# Antibody Fv variants against a DUF4810 domain-containing protein

The target is a DUF4810 domain-containing protein from Caulobacteraceae.

Target sequence: MIRKIASWGLVASAVLSLGACATPARFEWGGYEGALYTYVKKPDRRPGYRQTLETAIAKGRQTDRVAPGLLAELGYLYLEDGDTARAVPLFEEEMRRFPEAKPFMTNVIERAKAMTQTAEVKS

Starting Fv, with each chain numbered sequentially: VH: QVQLVQSGAEVKKPGASVKVSCKGSGYTFTDSFIHWVRQAPGQRLEWIGDIYTLFEYTKYNQKFKGRVTLTVDISASTAYMELSSLRSEDTAVYYCARSELFTPNDRFDIWGQGTLVTVSS VL: DVVMTQSPLSLPVTPGEPASISCRSSQSLLDDNGYNLLNWYLQKPGQSPQLLIYGASSRASGVPDRFSGSGSGTDFTLKISRVEAEDVGVYYCMQSLELPYTFGQGTKVEIK

This is the structural model for those sequences.
Amino acid sequence: MIRKIASWGLVASAVLSLGACATPARFEWGGYEGALYTYVKKPDRRPGYRQTLETAIAKGRQTDRVAPGLLAELGYLYLEDGDTARAVPLFEEEMRRFPEAKPFMTNVIERAKAMTQTAEVKS
Amino acid sequence: QVQLVQSGAEVKKPGASVKVSCKGSGYTFTDSFIHWVRQAPGQRLEWIGDIYTLFEYTKYNQKFKGRVTLTVDISASTAYMELSSLRSEDTAVYYCARSELFTPNDRFDIWGQGTLVTVSS
Amino acid sequence: DVVMTQSPLSLPVTPGEPASISCRSSQSLLDDNGYNLLNWYLQKPGQSPQLLIYGASSRASGVPDRFSGSGSGTDFTLKISRVEAEDVGVYYCMQSLELPYTFGQGTKVEIK
């Protein structure tokens, strides 16, 4: 459980780093860094972290200011929950808003779909 | 081979600042917290603060707020602690220590060797 | 701040005999999941502290099984079933429930 979270969290951080050239003040971050700090220290605060991502994304959608990486990060939370149906559209929106992430997110989507198909066959 | 290596001993006058370095090796530096802990002669260990190395997100012991600054240089896998307005009471060995992400507590599994900071007139 | 109180502060021991160190916190160290946020460290003479026990009772990697931790809430105990010469040093408990993290006074274990 903890090893899985750390591994996927690193991938989301790499997507955030891809957006480092953007003007951060023009994006809606919604308290993301503090929420992430809390979550990596206390994994049981995952619902609060998800709420922070959802709120920041909702505000950013209204103003076309969604911060780079937040959609991918929320997608990873759903993927960890086994909810590929919710995760994939979030990864696709990340690619649409930030085309520089496309090669990376395409790979993530392929792995996510393969994982779900394997689990369904075995059940 | 996971280790933290600190900079050498320092002698400072009251009112000066000191900056101690802590270089991590043998692991992914950005997958960690670095904590700073000090020990004055004959005294207990005292937590100063921590930093999430990926984002430079910090928490400080309020005792030191305003005098301590924690930073990182990710490209050098190095954390820094700067303590300003030094007093004789700040004479101590300063340690850095690592904790891992996604654990229910902050256990310091790797410690640096310590840096003696002496503040005297 | 959470106050951590150790007893005894000095513990002379005979080699091969058991030792026991008490740590008490001013408030419960249980998190919302019932996990005790209490760690034990040993600082051998001239060395940095090293992790012995985490979560009140779990031994860190490489720590001999003569070390055991127990307790919950506010009262914790570190036991050494048979003290060896290499076990001398100062033992500290630390709470990681609330910032700032706080340590006990230390218990100096030495061979008499």

Every structure and binding outcome here comes from prediction, and none has been measured.

## 1. Heavy F102V

Heavy F102, in CDR-H3, rests against target I2, I5, Y39, V40 and P43 and shares a backbone hydrogen bond with V40. With valine in its place, the mutant scores far below the starting design. No reliable binding pose emerges, possibly because a short, branched side chain cannot cover the nonpolar surface that the ring spans.

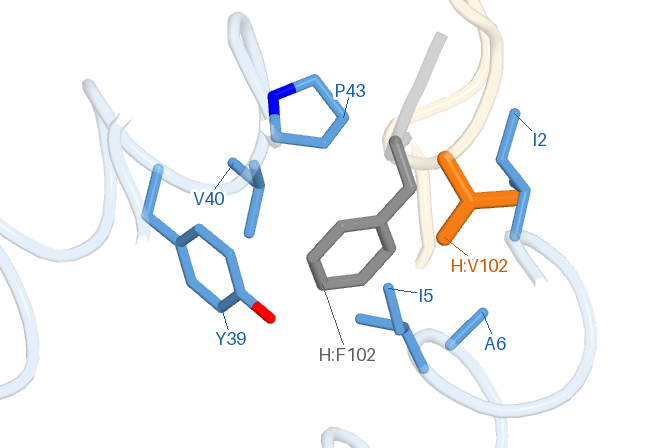
Heavy F102V overlaid on the earlier pose, with the old side chain gray, the new one orange, and target I2, I5, Y39, V40 and P43 blue. In every panel, a dashed line is a polar contact in that particular model; the text counts only contacts that most of the models share.

## 2. Heavy F102G

Glycine removes the same side chain altogether from the patch around target V40. The replacement is predicted to be strongly deleterious relative to the starting design, and the complex cannot be modelled with confidence. Glycine could still form the backbone hydrogen bond, so lost packing or a looser loop is the likelier cause.

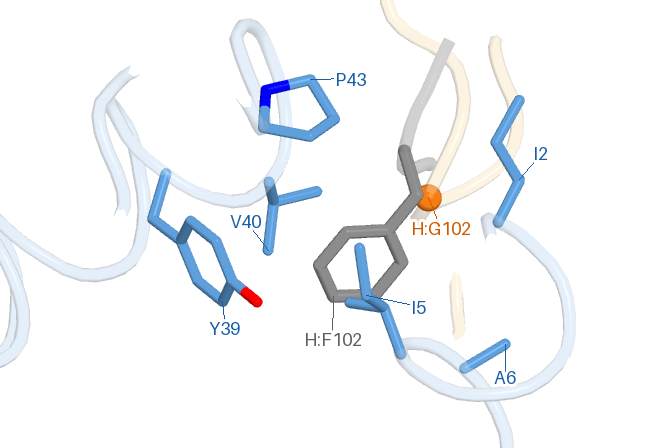
Heavy F102G beside target I2, I5, Y39, V40 and P43.

## 3. Light D32E

Light D32, in CDR-L1, lies near another negative charge, target D44. Lengthening it to glutamate is predicted to be neutral, and the starting design remains the current lead. E32 forms a salt bridge with target R45 but stays close to D44, so the attraction may be offset by continuing repulsion.

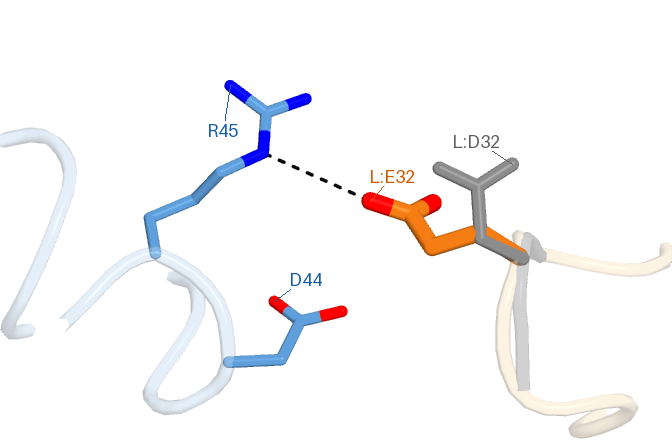
Light D32E with target D44 and R45, the old binder overlaid on the new pose.

## 4. Heavy F102R

Arginine puts a long, charged side chain where heavy F102 meets target I2, I5, Y39, V40 and P43. This mutant underperforms the current lead by a wide margin in silico and has no dependable pose. Size alone seems insufficient for a patch this hydrophobic.

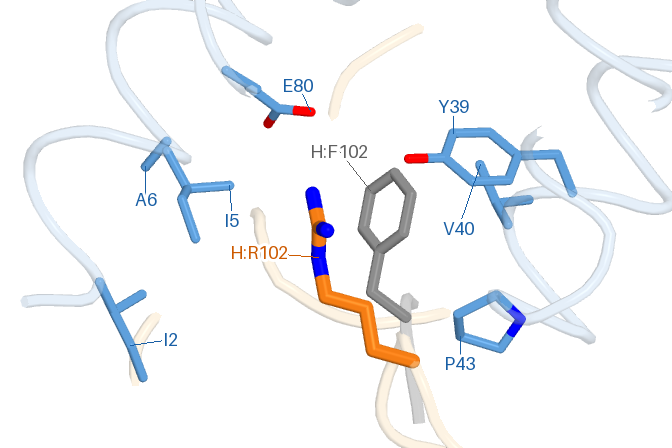
Heavy F102R among target I2, I5, Y39, V40, P43 and E80.

## 5. Heavy Y57L

Heavy Y57, in CDR-H2, lies against target E33, G34 and Y37. The leucine mutant scores above the current lead and takes its place.

L57 keeps the contacts with target E33 and Y37 and trades G34 for L36. Nearby, heavy L54 gains target G9, heavy F55 leaves target Y32 and picks up A12 and S13, and heavy L101 loses target V40. Leucine may fit the helix surface more closely, although the surrounding shifts could also contribute.

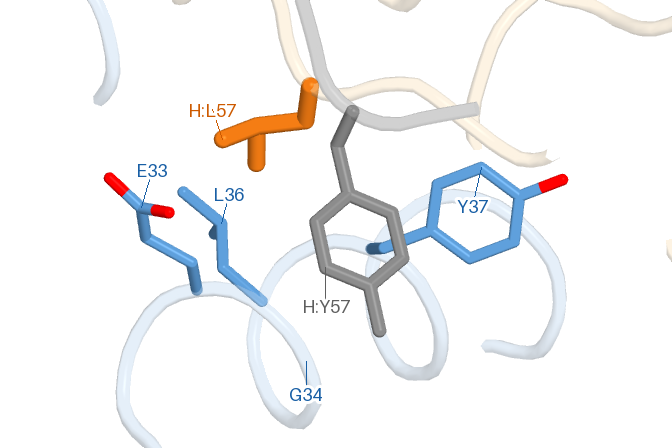
Heavy Y57L with target E33, G34, L36 and Y37.

## 6. Heavy L57K

Heavy L57, now touching target E33, L36 and Y37, is changed to lysine. The result scores far below the current lead, and its placement on the target is uncertain. Although target E33 offers an opposite charge, this position appears to depend more on nonpolar packing against L36 and Y37.

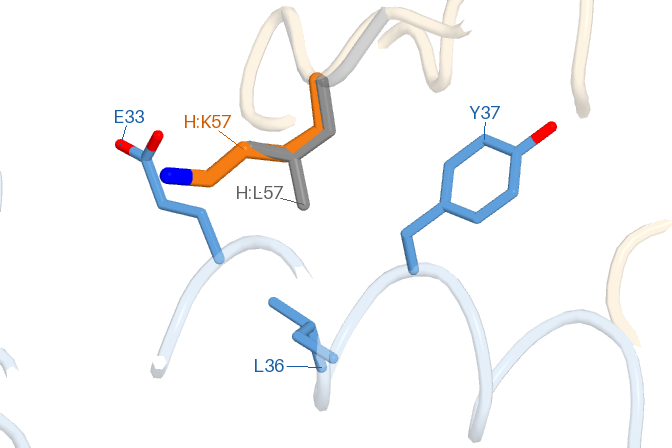
Heavy L57K overlaid on the earlier pose, next to target E33, L36 and Y37.

## 7. Heavy D31L

In CDR-H1, heavy D31 contacts target A6. Replacing it with leucine is predicted to be highly deleterious, and no trustworthy pose is obtained. The modest contact with A6 does not explain so large an effect.

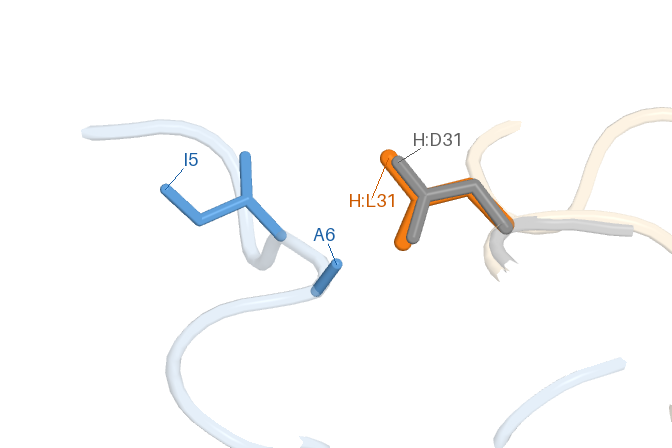
Heavy D31L overlaid on the earlier pose, near target I5 and A6.

## 8. Heavy D50L

Heavy D50, in CDR-H2, sits against target Y37, hydrogen-bonds to it, and forms a salt bridge with target K41. The leucine mutant greatly underperforms the current lead in silico, with no convincing model of the complex. Leucine is similar in size but can make neither polar interaction, which probably leaves the tyrosine hydroxyl and lysine amine short of a partner.

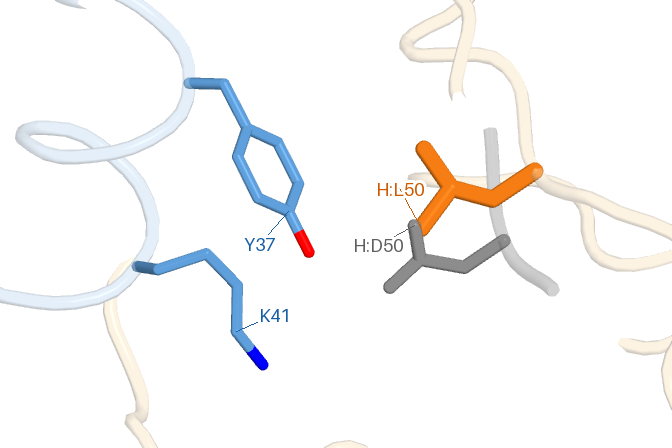
Heavy D50L with target Y37 and K41.

## 9. Heavy F102G with heavy L57 present

In the current lead, heavy F102 touches target Y39, V40 and P43 and retains its backbone hydrogen bond with V40. Glycine on this background scores below the lead. G102 only grazes V40, and heavy L54 loses target G9. The ring probably both supplies packing and holds the loop where the backbone bond can form.

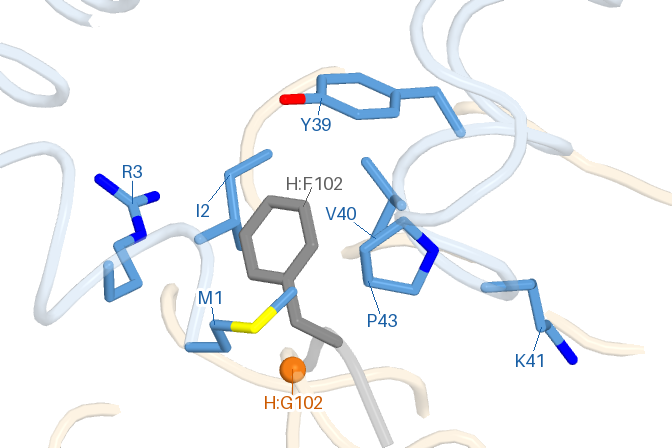
Heavy F102G with target residues including Y39, V40, K41 and P43.

## 10. Light N33T

Light N33, in CDR-L1, hydrogen-bonds to target D44. With threonine here, the mutant scores about level with the current lead and is not carried forward. T33 touches D44 without the hydrogen bond, while heavy L54 and F55 lose target G9 and A12, respectively. Either these interactions contribute little or the new packing compensates for them.

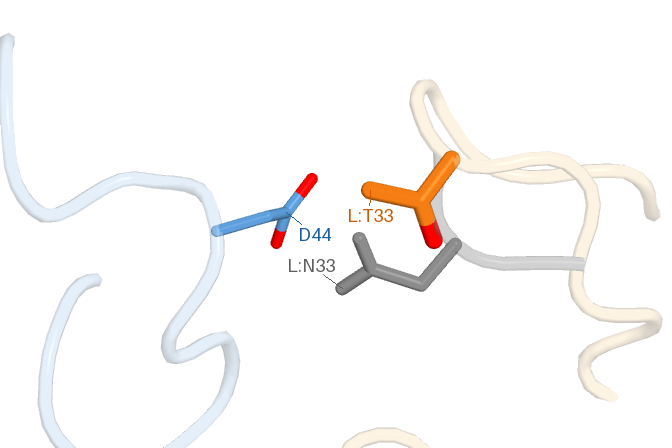
Light N33T beside target D44.

## 11. Heavy F55K

Heavy F55, in CDR-H2, contacts target A12, S13, L16 and L36. Its replacement by lysine is predicted to be beneficial, so the current lead now carries heavy Y57L and F55K.

K55 keeps only the contact with target L36, and a salt bridge between light D32 and target R45 disappears. These losses do not account for the gain. One possibility is that the position is partly exposed, suiting a side chain that lays its hydrocarbon stem on L36 and leaves its charge in water.

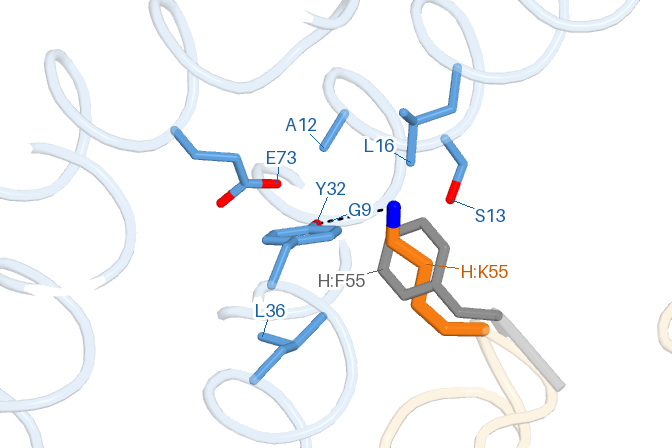
Heavy F55K with target A12, S13, L16, Y32, L36 and E73.

## 12. Heavy K55L

Leucine replaces heavy K55, which leans on target L36. The mutant underperforms the current lead in silico. L55 touches target L16 instead of L36, and heavy L54 picks up target S13. Both phenylalanine and leucine at this position engage the target's N-terminal segment and score below lysine, suggesting that hydrophobic contact there is of little value.

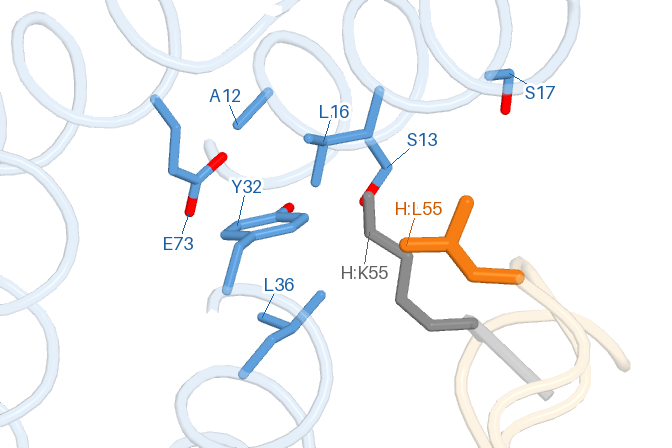
Heavy K55L with target S13, L16, Y32, L36 and E73.

## 13. Light Y101F

Light Y101, in CDR-L3, hydrogen-bonds to target K41, and phenylalanine keeps its ring without the hydroxyl. The replacement is predicted to be deleterious. F101 makes only marginal contact with K41, which points to the hydroxyl as the useful part of the tyrosine.

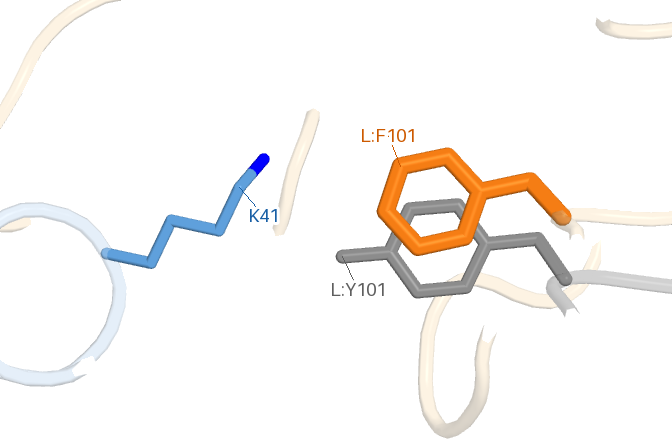
Light Y101F beside target K41.

## 14. Light D32W

Light D32 just brushes target R45 in the current lead. Tryptophan at this position scores below the lead, even though W32 both lies against target D44 and hydrogen-bonds to it. The added contacts do not explain the drop, but a bulky ring may suit this charged loop less well than aspartate or glutamate does.

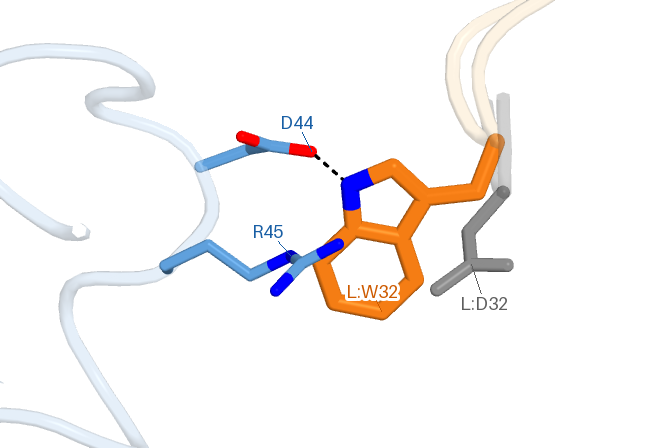
Light D32W with target D44 and R45.

## 15. Heavy D31E

Heavy D31 has no consistent contact with the target in the current lead. Changing it to glutamate is predicted to be neutral, and aspartate stays. E31 likewise finds no stable partner. Taken with the leucine mutant, this suggests that charge or polarity matters here more than length, for reasons the contacts do not reveal.

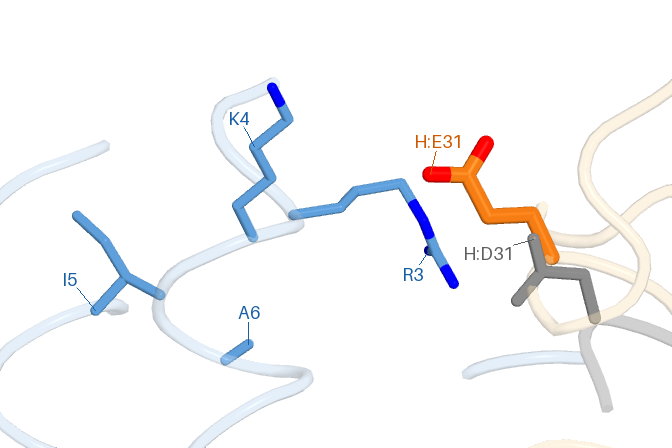
Heavy D31E with target R3, K4, I5 and A6.

## 16. Heavy P104G

Heavy P104, in CDR-H3, makes only glancing contact with target K41 and P43. The glycine mutant outperforms the current lead by a wide margin in silico, and the replacement is carried forward with heavy Y57L and F55K.

G104 forms a backbone-to-backbone hydrogen bond with target K41. Proline lacks an amide hydrogen and restricts the chain, whereas glycine has that hydrogen and bends freely. Either difference could help the loop pair with the end of the target helix.

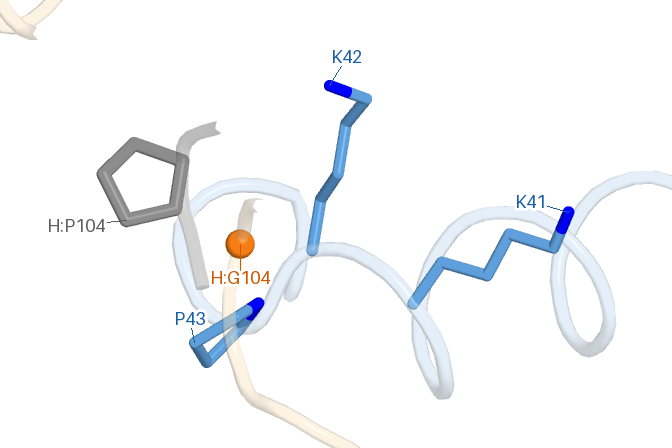
Heavy P104G with target K41, K42 and P43.

## 17. Heavy F33N

Heavy F33, in CDR-H1, nestles against target Y37, V40 and K41. With asparagine in its place, the mutant scores far below the current lead and cannot be positioned reliably. A small polar side chain probably fails to replace the broad nonpolar contact that the ring makes with the helix.

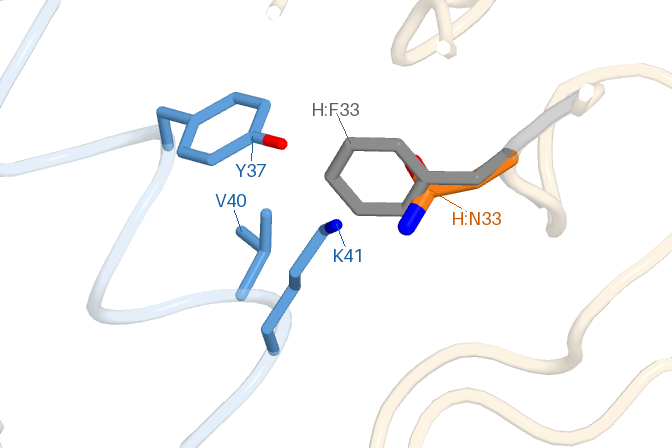
Heavy F33N overlaid on the earlier pose, with target Y37, V40 and K41.

## The best design in the series

The best design is mutant 16, which combines heavy Y57L, F55K and P104G with an unchanged light chain. It scores far above the starting design, and its interface is predicted with confidence.

Final sequence: VH: QVQLVQSGAEVKKPGASVKVSCKGSGYTFTDSFIHWVRQAPGQRLEWIGDIYTLKELTKYNQKFKGRVTLTVDISASTAYMELSSLRSEDTAVYYCARSELFTGNDRFDIWGQGTLVTVSS VL: DVVMTQSPLSLPVTPGEPASISCRSSQSLLDDNGYNLLNWYLQKPGQSPQLLIYGASSRASGVPDRFSGSGSGTDFTLKISRVEAEDVGVYYCMQSLELPYTFGQGTKVEIK

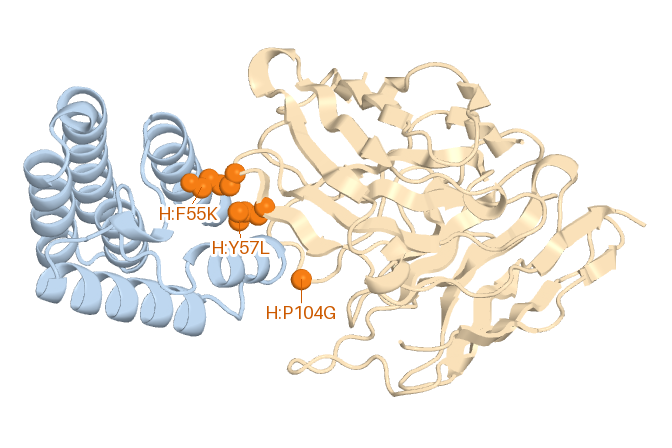
The whole final complex, with the target pale blue, the binder pale orange, and side chains that differ from the start as orange spheres.

## What this target wants from a binder

The predictions favor a binder that covers the helical face formed by target Y32, E33, L36, Y37, Y39, V40 and K41 and reaches the loop beyond it. Aromatic rings suit heavy 33, against target Y37, V40 and K41, and heavy 102, against target Y39, V40 and P43. Leucine is the best of the residues tried at heavy 57, and lysine the best at heavy 55. Heavy Y52, heavy K59 and light L99 also line the helix, though no mutant tests them.

Target K41 is the polar focus of the modelled interface. It forms salt bridges with heavy D50 and the untested heavy D106, a hydrogen bond with light Y101, and a backbone hydrogen bond with heavy G104. The predictions accordingly favor an acid at heavy 50, the tyrosine hydroxyl at light 101, and glycine over proline at heavy 104. The edges tolerate conservative changes, namely glutamate at heavy 31 or light 32 and threonine at light 33.

The predictions argue against small or charged replacements for heavy F102, a small polar one for heavy F33, lysine at heavy 57, and removal of the polar partners of target K41. They also disfavor leucine at heavy 31 or 55 and tryptophan at light 32, so adding hydrophobic bulk at the rim does not in itself improve predicted binding.